The target is a CheW-like domain-containing protein from Moorena producens.

Target sequence: MATSVKVSVDAELPPQEKFLRFQVGSGNGALLQVNCIQAILNVSVPEILPIPHTADSVIGIYNWRGEMLWLLDLNSLLGFPGLWQPKDMPRTKIMVIVLQVNSKLLGLVVSQVEEIEQHHWENLQPPDRLLPLRFGHFVKAYIPEASSIILDAQRIVQAALDIKYEV

Starting minibinder sequence: MKKFDFSSEDDFEELRDDVVEFLRLLLSEEKGMSEEEVDAVIESQEKNLENWVEIFKKHPPLFEIMAEILEERSR

Structure prediction before any mutation:
């Protein structure tokens, strides 16, 4: 009965989605869909291996339970000043959002992670057309009720692949 | 480059030693850590060394970078 299978989509009619809230730039609120997030880590800075001859936004690699995880400074990727000058890098721990898109893992270094929020997709607005070109490339939408942008995880992962030889 | 057929215990130990040397080199050269700081990090990573070895086995370009850098240092 082919027709009996058609309706599983209707069970998702309140299309509320979970987002992780965090900060980018100089305090801009940002959201990522939780379904693209594999983990949130506190990474010990001495355990990050700084691979030579990589782009400035690349911090290095981290051994996540035997998985190679490239770590990128998300501010730098988006066109903001990086989170730290080299001499100001914390010696203890940094916050990493682990994205997984199309079986590709990527660690995004952020200053702070806040909370998981639920928002309806119907509340999306187009991003401000006056956003800087580099930043705007990664913005999927704006949610006024959260005063926050939604970042495009697929474009972030693709940019990481374009920036370095293997991400 | 050599294919990754580290099936023998001798090949595993050789790769493990190379990985440790590479970790030490990058921590001192790229992060400017003192020998004491590097020792502390390597000690803390001892339980993860099998995982590091597996990473280098699974990622030939990373293994090639390690091999080139270690060879340059031995000159």
């Amino acid at each position: 009965m082919a027709t009996s299978v058609k309706v599983s989509v209707d069970a998702e009619l309140p299309p509320q989605e979970k987002f992780l809230r965090f900060q980018v730039g100089s305090g801009n609120g940002a959201l990522l869909q939780v379904n693209c997030i594999q983990a949130i880590l506190n990474v010990s800075v001495p355990e990050i291996l700084p691979i030579p001859h990589t782009a400035d936004s690349v911090i290095g690699i981290y051994n996540w339970r035997g998985e190679m995880l490239w770590l990128l400074d998300l501010n730098s990727l988006l066109g903001f000043p990086g989170l730290w000058q080299p001499k100001d890098m914390p010696r203890t721990k940094i916050m990493v959002i682990v994205l997984q898109v199309n079986s590709k893992l990527l660690g995004l270094v952020v200053s702070q992670v806040e909370e998981i929020e639920q928002h309806h997709w119907e509340n999306l607005q187009p991003p401000d057309r006056l956003l800087p070109l580099r930043f705007g490339h990664f913005v999927k939408a704006y949610i006024p009720e959260a005063s926050s942008i939604i970042l495009d995880a697929q474009r972030i992962v693709q940019a990481a692949l374009d920036i370095k030889y293997e991400v | 480059m050599k294919k990754f057929d580290f099936s023998s215990e001798d090949d595993f130990e050789e790769l493990r030693d190379d990985v440790v040397e590479f970790l030490r080199l990058l921590l001192s050269e790229e992060k400017g850590m003192s020998e004491e700081e590097v020792d502390a990090v390597i000690e803390s990573q001892e339980k993860n060394l099998e995982n590091w070895v597996e990473i280098f086995k699974k990622h030939p370009p990373l293994f090639e970078i390690m091999a080139e850098i270690l060879e340059e240092r031995s000159r």

Every structure and outcome described here is a computed prediction, and none has been tested by experiment.

## Mutant 1: V41I and P61L

The starting design is the current lead. Its Val41, in helix 2, rests on target Pro46, and its Pro61, in helix 3, meets target Tyr165. With V41I and P61L, predicted affinity is much lower. The mutant cannot be placed reliably on the target, so there are no contacts to show which enlarged side chain is responsible.

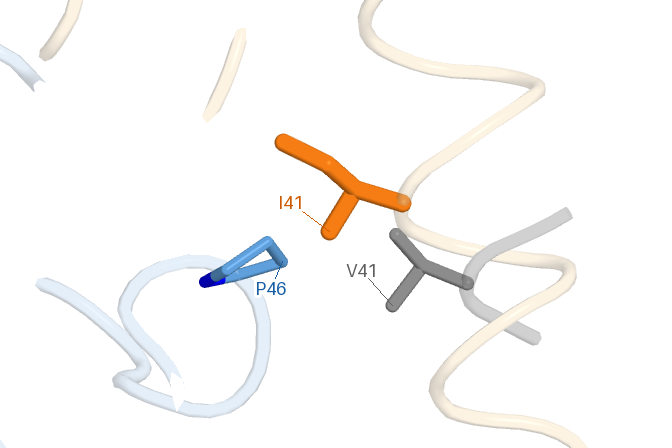
V41I near target Pro46, with the old side chain in gray, the new one in orange and the target in blue. In every panel, a dashed line is a polar contact in that particular model; a bond that most other predictions lack is treated as absent in the text.

## Mutant 2: L27A and V41A

These replacements shorten binder Leu27, which grazes target Pro46 and Ile48 from helix 1, and binder Val41, which sits against the same proline. The pair is computed to be unfavorable. Again the binding position is uncertain, though alanines would plausibly offer less nonpolar cover for Pro46.

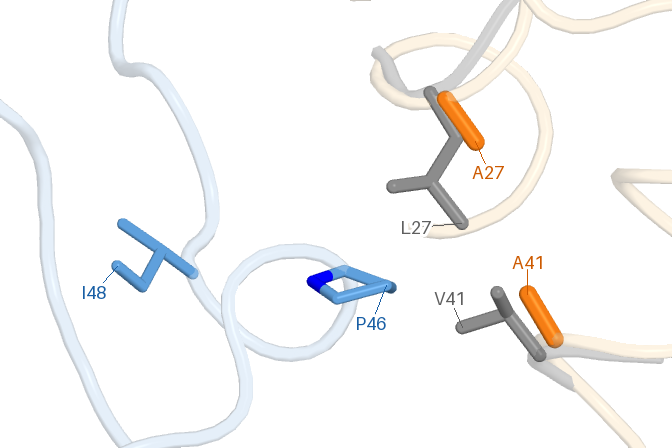
V41A and L27A near target Pro46 and Ile48, overlaid on the earlier design's pose.

## Mutant 3: K31R

Binder Lys31, in helix 1, hydrogen bonds to the backbone of target Val45 and Ile48 and lies against Pro50. Predicted affinity is higher with K31R, and this mutant becomes the current lead. Arginine keeps those contacts, while binder Trp52 adds one with target Tyr62. The broad guanidinium group may suit backbone carbonyls better than lysine's amine does, although the contacts alone do not establish this.

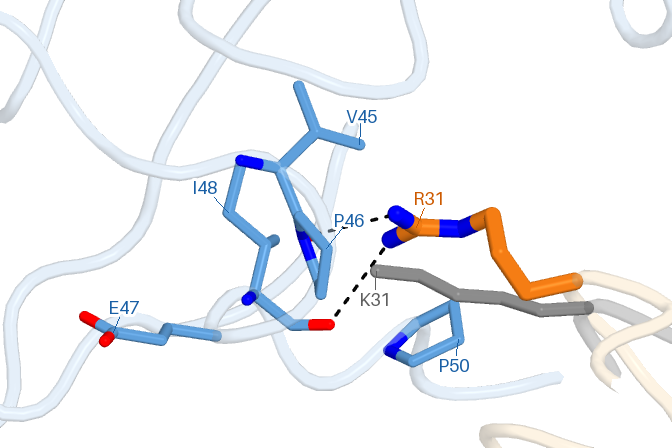
K31R beside the target's Val45 to Ile48 stretch and Pro50.

## Mutant 4: E30R and Q45Y

Binder Glu30 leans on target Pro50, and binder Gln45, in helix 2, lies along target Glu47. Together, E30R and Q45Y give a far lower predicted affinity. No dependable model of the complex emerges, so the effect of reversing a charge cannot be separated from that of adding a bulky ring.

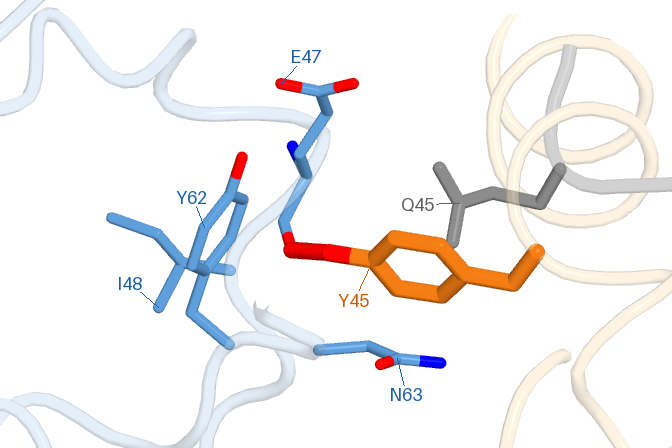
Q45Y with target Glu47, Ile48, Tyr62 and Asn63.

## Mutant 5: L27N

L27N puts an amide in place of the binder leucine that brushes target Pro46 and Ile48. The replacement is computed to be unfavorable. Asn27 touches Pro46 and hydrogen bonds to its backbone, but binder Glu30, Pro61 and Ile65 lose contact with target Pro50, Tyr165 and Ile51, respectively. The new bond apparently does not repay the loss of packing elsewhere.

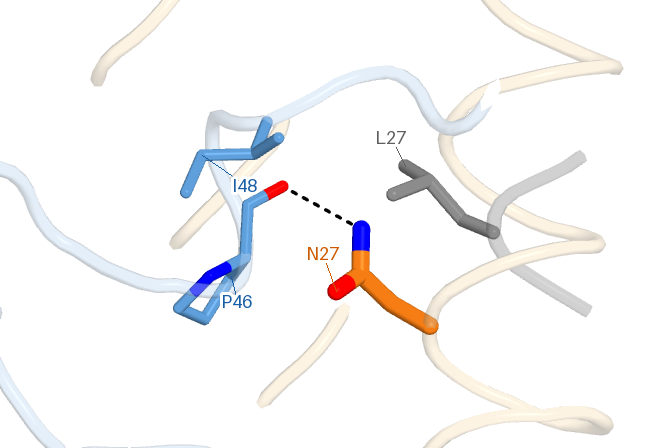
L27N next to target Pro46 and Ile48.

## Mutant 6: M33Y and L62M

Binder Met33, in the loop after helix 1, touched target Pro46 at the start, and binder Leu62, in helix 3, sits against target Ile51 and Ile61. Predicted affinity falls sharply with M33Y and L62M. Tyr33 only skims the target, and Met62 contacts target Met68 and Trp70 instead. The whole binder moves, separating its Leu26 from target Pro52 and breaking its Glu37 salt bridge to target Arg91. That displacement may explain the cost, but either replacement could cause it.

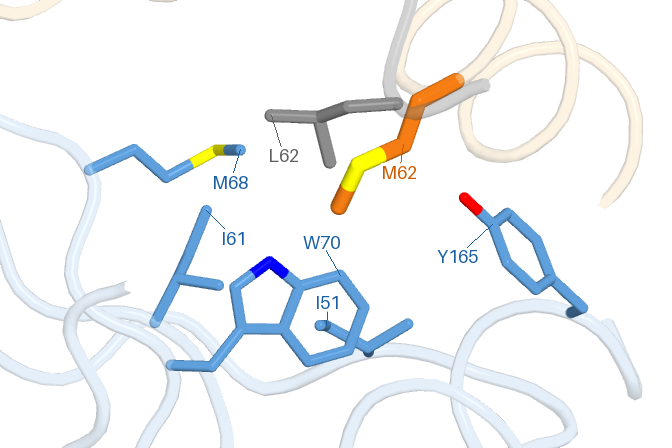
L62M among target Ile51, Ile61, Met68, Trp70 and Tyr165.

## Mutant 7: P61K and I65Y

Both positions lie in binder helix 3, where Pro61 meets target Tyr165 and Ile65 meets target Ile51 and Tyr165. The combination of P61K and I65Y is computed to be favorable and becomes the current lead. Lys61 has no lasting contact, but Tyr65 reaches target Val167 and hydrogen bonds to the backbone of target Pro52. Binder Leu62 trades target Ile61 for Met68 and Trp70. Tyrosine's mix of ring and hydroxyl probably suits this site, though removing a proline may also help the helix.

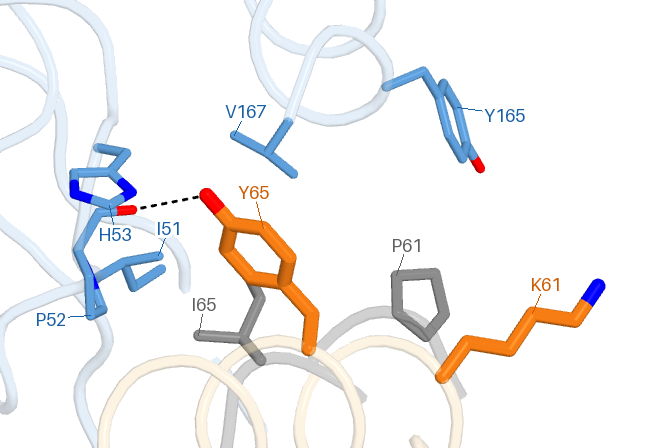
I65Y and P61K with target Ile51, Pro52, His53, Tyr165 and Val167.

## Mutant 8: M33Y, N51D and E68K

In the current lead, binder Asn51 in helix 2 touches target Gly66, while binder Met33 and Glu68 make no consistent contact. With M33Y, N51D and E68K, predicted affinity is higher, and all three are carried forward. Asp51 and nearby binder Asn48 both gain hydrogen bonds to target Asn63, Tyr33 bonds to the backbone of target Asp88, and Lys68 stays off the interface. A carboxylate is a good acceptor for an asparagine amide, so the bonds at Asn63 are a plausible, if unproven, source of the gain. M33Y, also present in mutant 6, is evidently tolerated in this setting.

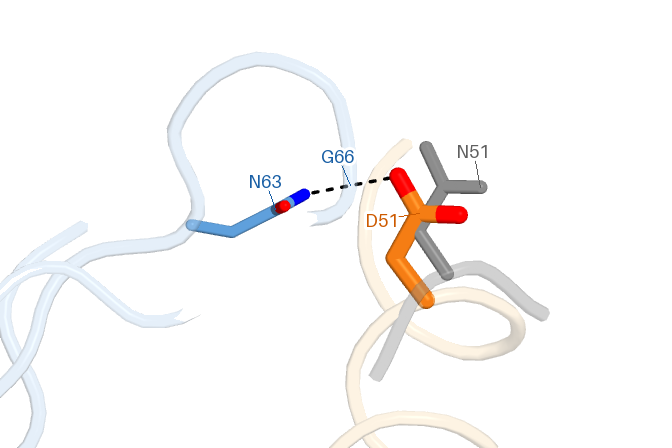
N51D beside target Asn63 and Gly66.

## Mutant 9: K47V and N48Q

In helix 2, binder Lys47 forms a salt bridge with target Glu47, and binder Asn48 hydrogen bonds to target Asn63. K47V with N48Q is computed to be strongly unfavorable. Valine cannot form the bridge, the longer Gln48 only grazes Asn63, and binder Asp51 loses its bond there too. These polar contacts seem to depend on one another and on side chain length.

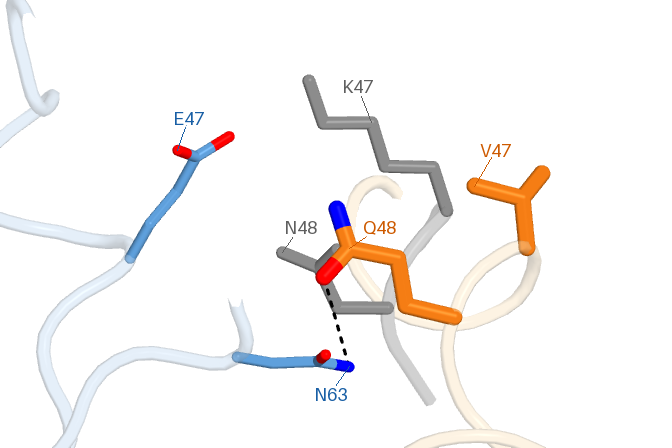
N48Q and K47V with target Glu47 and Asn63.

## Mutant 10: S44V and L62V

Binder Ser44, in helix 2, lightly touches target Pro46 and Glu47, while binder Leu62 contacts target Ile51, Met68 and Trp70. S44V and L62V raise predicted affinity, making this mutant the current lead. Val44 settles on Pro46, Val62 retains only Met68, and binder Ile55 regains a contact with target Gly66. Valine likely covers the proline ring better than serine, and a smaller residue at binder position 62 may ease the fit, but neither is tested alone.

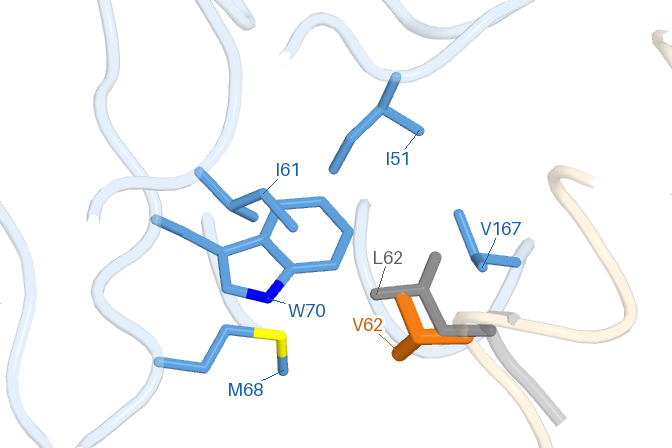
L62V with target Ile51, Ile61, Met68, Trp70 and Val167.

## Mutant 11: Y33I and D51Y

Binder Tyr33 now only brushes target Val45, Pro86 and Pro90, whereas binder Asp51 bonds to target Asn63 and touches Gly66. After Y33I and D51Y, predicted affinity is far lower. The model finds no trustworthy placement. A large ring in place of the short carboxylate could disrupt the Asn63 site, but Y33I may contribute.

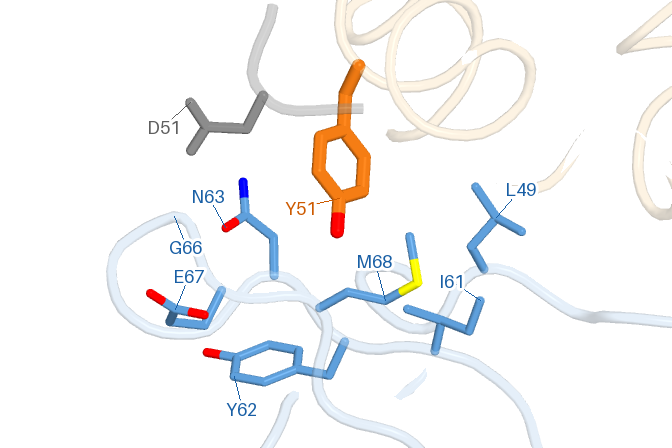
D51Y near target Leu49, Ile61 to Asn63, and Gly66 to Met68.

## Mutant 12: D51R

D51R alone replaces the binder aspartate that bonds to target Asn63 and lies against Gly66. Predicted affinity is lower. Arg51 still touches Asn63 but makes no hydrogen bond, and binder Asn48 loses its own. A long, positive donor seems a poor substitute for a short acceptor here.

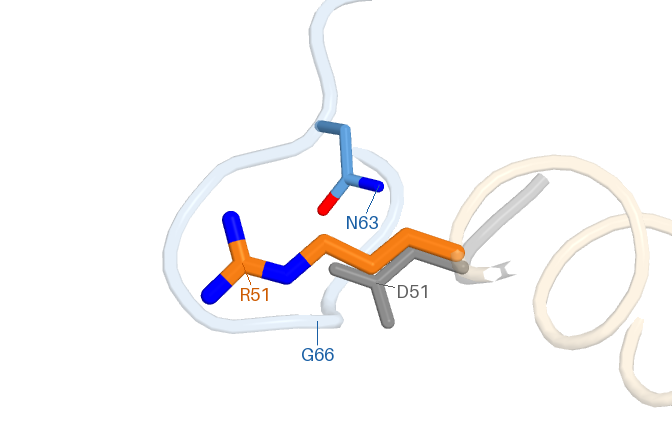
D51R facing target Asn63 and Gly66.

## Mutant 13: L26V, F56I and M66I

Binder Leu26 covers target Pro50 and Pro52, binder Phe56 grazes target Leu49 and Ile61, and binder Met66 meets target Pro52. L26V, F56I and M66I are together computed to be very unfavorable. Val26 keeps both prolines, but Ile56 falls out of contact and Ile66 leaves Pro52. Binder Arg31 and Asn48 also lose their bonds to target Ile48 and Asn63. These beta-branched side chains may lack the reach of the originals or alter how the helices fit together.

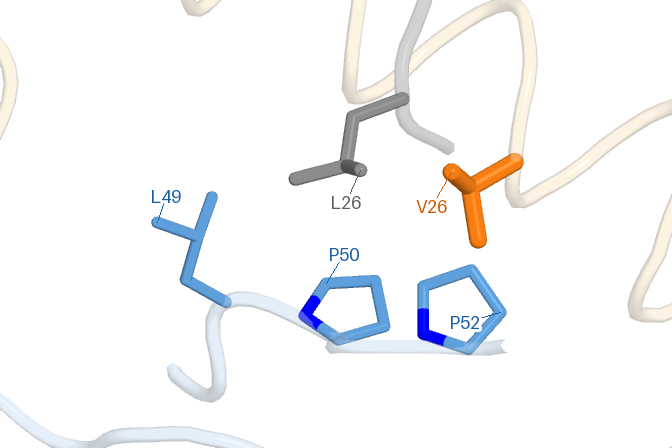
L26V against target Leu49, Pro50 and Pro52.

## Mutant 14: D51K

Binder Asp51, the hydrogen bond partner of target Asn63 and neighbor of Gly66, becomes lysine in D51K. This replacement is computed to be unfavorable. Like arginine, Lys51 touches Asn63 without bonding to it, and the bond from binder Asn48 disappears. The two single replacements together suggest that this site prefers a short acceptor to a long cation.

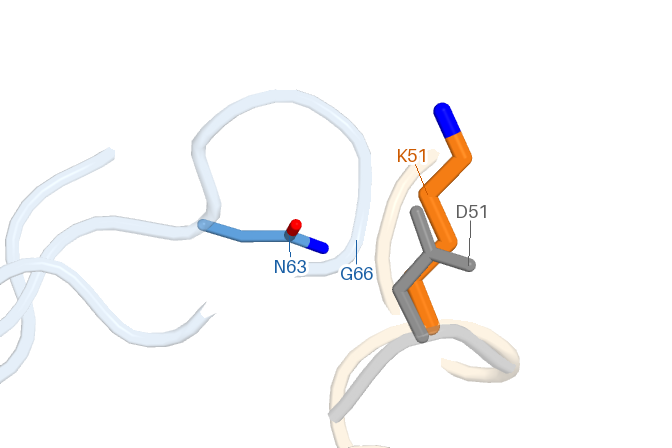
D51K alongside target Asn63 and Gly66.

## Mutant 15: L26S and L27Y

In helix 1, binder Leu26 spans target Pro50 and Pro52, and binder Leu27 has only a glancing contact with Pro50. L26S and L27Y bring a large drop in predicted affinity. Ser26 no longer reaches Pro52. Tyr27 bonds to the backbone of target Val45 and Ile48, while binder Arg31 loses its Ile48 bond and binder Lys47 its salt bridge. The tyrosine appears to compete with the arginine for the same backbone.

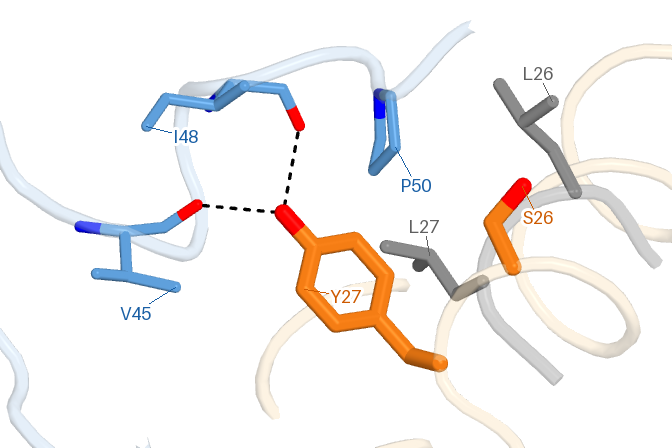
L27Y and L26S near target Val45, Ile48 and Pro50, with the earlier binder overlaid on the new pose.

## Mutant 16: L26S, S28K and W52Y

Binder Leu26 lies on target Pro50 and Pro52, binder Ser28 is off the interface, and binder Trp52 spreads across target Leu49, Ile61, Tyr62 and Asn63. With L26S, S28K and W52Y, predicted affinity is much lower. Tyr52 keeps only Leu49, Ser26 keeps only Pro50, and Lys28 makes no stable contact. Shrinking two hydrophobic side chains probably leaves too much target surface uncovered.

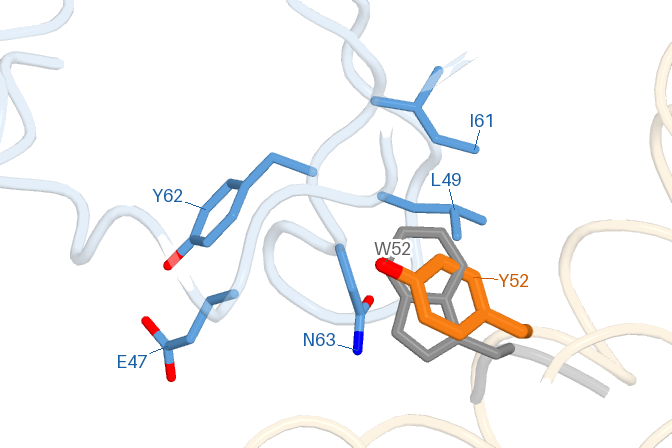
W52Y with target Glu47, Leu49, Ile61, Tyr62 and Asn63.

## Mutant 17: L27M and Y33R

Both old binder residues make light contacts, Leu27 with target Pro50 and Tyr33 with target Val45, Pro86 and Pro90. L27M plus Y33R is computed to be highly unfavorable. Met27 loses touch with the target, and Arg33 bonds to the backbone of target Pro86. The binder changes position, pulling its Glu30 off target Pro50 and Pro52 and breaking its Arg31 bond to target Ile48. Residues at the edge may thus influence how the whole binder sits.

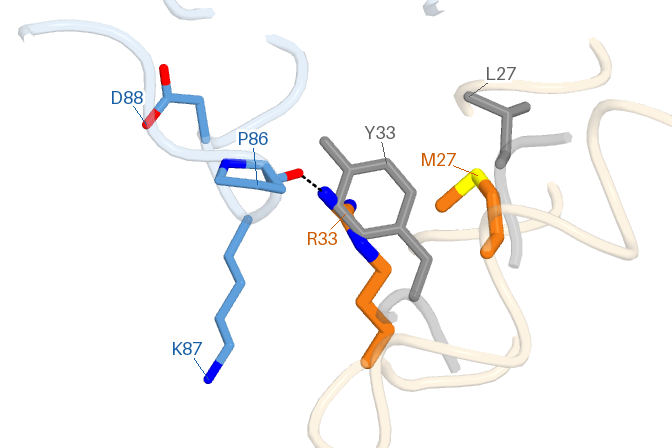
Y33R and L27M with target Pro86, Lys87 and Asp88, the earlier binder overlaid on the new pose.

## Mutant 18: L26Q, Y65R and I69T

Binder Leu26 rests on target Pro50 and Pro52, and binder Ile69 on target Pro52 and His53. Binder Tyr65 touches target Ile51 and Val167 and bonds to the backbone of Pro52 and His53. L26Q, Y65R and I69T lower predicted affinity. Arg65 bonds to the backbone of target His53 and Lys164, and Thr69 bonds to His53, but Arg65 leaves Ile51 and Val167 and Gln26 leaves Pro52. Polar contacts seem unable to replace hydrophobic cover on this patch.

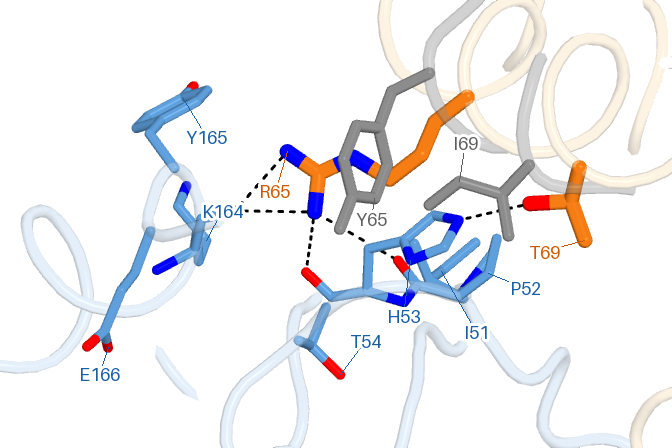
Y65R and I69T with target Ile51 to Thr54 and Lys164 to Glu166.

## The final design and what the target wants

The best design overall is mutant 10, which carries K31R, M33Y, S44V, N51D, P61K, L62V, I65Y and E68K. Its interface is modelled with confidence, and its predicted affinity is much higher than that of the starting design.

Final sequence: MKKFDFSSEDDFEELRDDVVEFLRLLLSEERGYSEEEVDAVIEVQEKNLEDWVEIFKKHPKVFEYMAKILEERSR

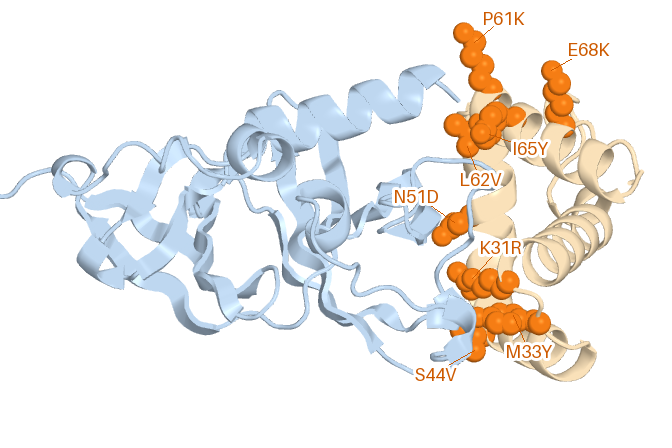
The whole final complex, with the target in pale blue, the binder in pale orange and side chains that differ from the start as orange spheres.

The predictions favor nonpolar cover along the target's Pro46 to Pro52 stretch. Binder Val41 and Val44 cover Pro46, Leu23 meets Leu49, and Leu26, Met66 and Ile69 gather around Pro52. On the neighboring strands, a large aromatic at binder position 52 spans target Ile61 to Asn63, while binder Ile55, His59 and Val62 meet target Met68. Binder Tyr65 combines packing on target Ile51 and Val167 with backbone hydrogen bonds.

The favored polar groups are closely matched to their partners: binder Arg31 for the backbone of target Ile48, binder Gln45 and Lys47 for target Glu47, and the short binder Asn48 and Asp51 for target Asn63.

The predictions argue against long positive side chains at binder position 51 and against asparagine at 27. With less certainty, because those replacements come in groups, they also disfavor shrinking binder Trp52, making Leu26 smaller or polar, and otherwise altering Leu27. On this target, a new hydrogen bond is not expected to help when it costs established packing.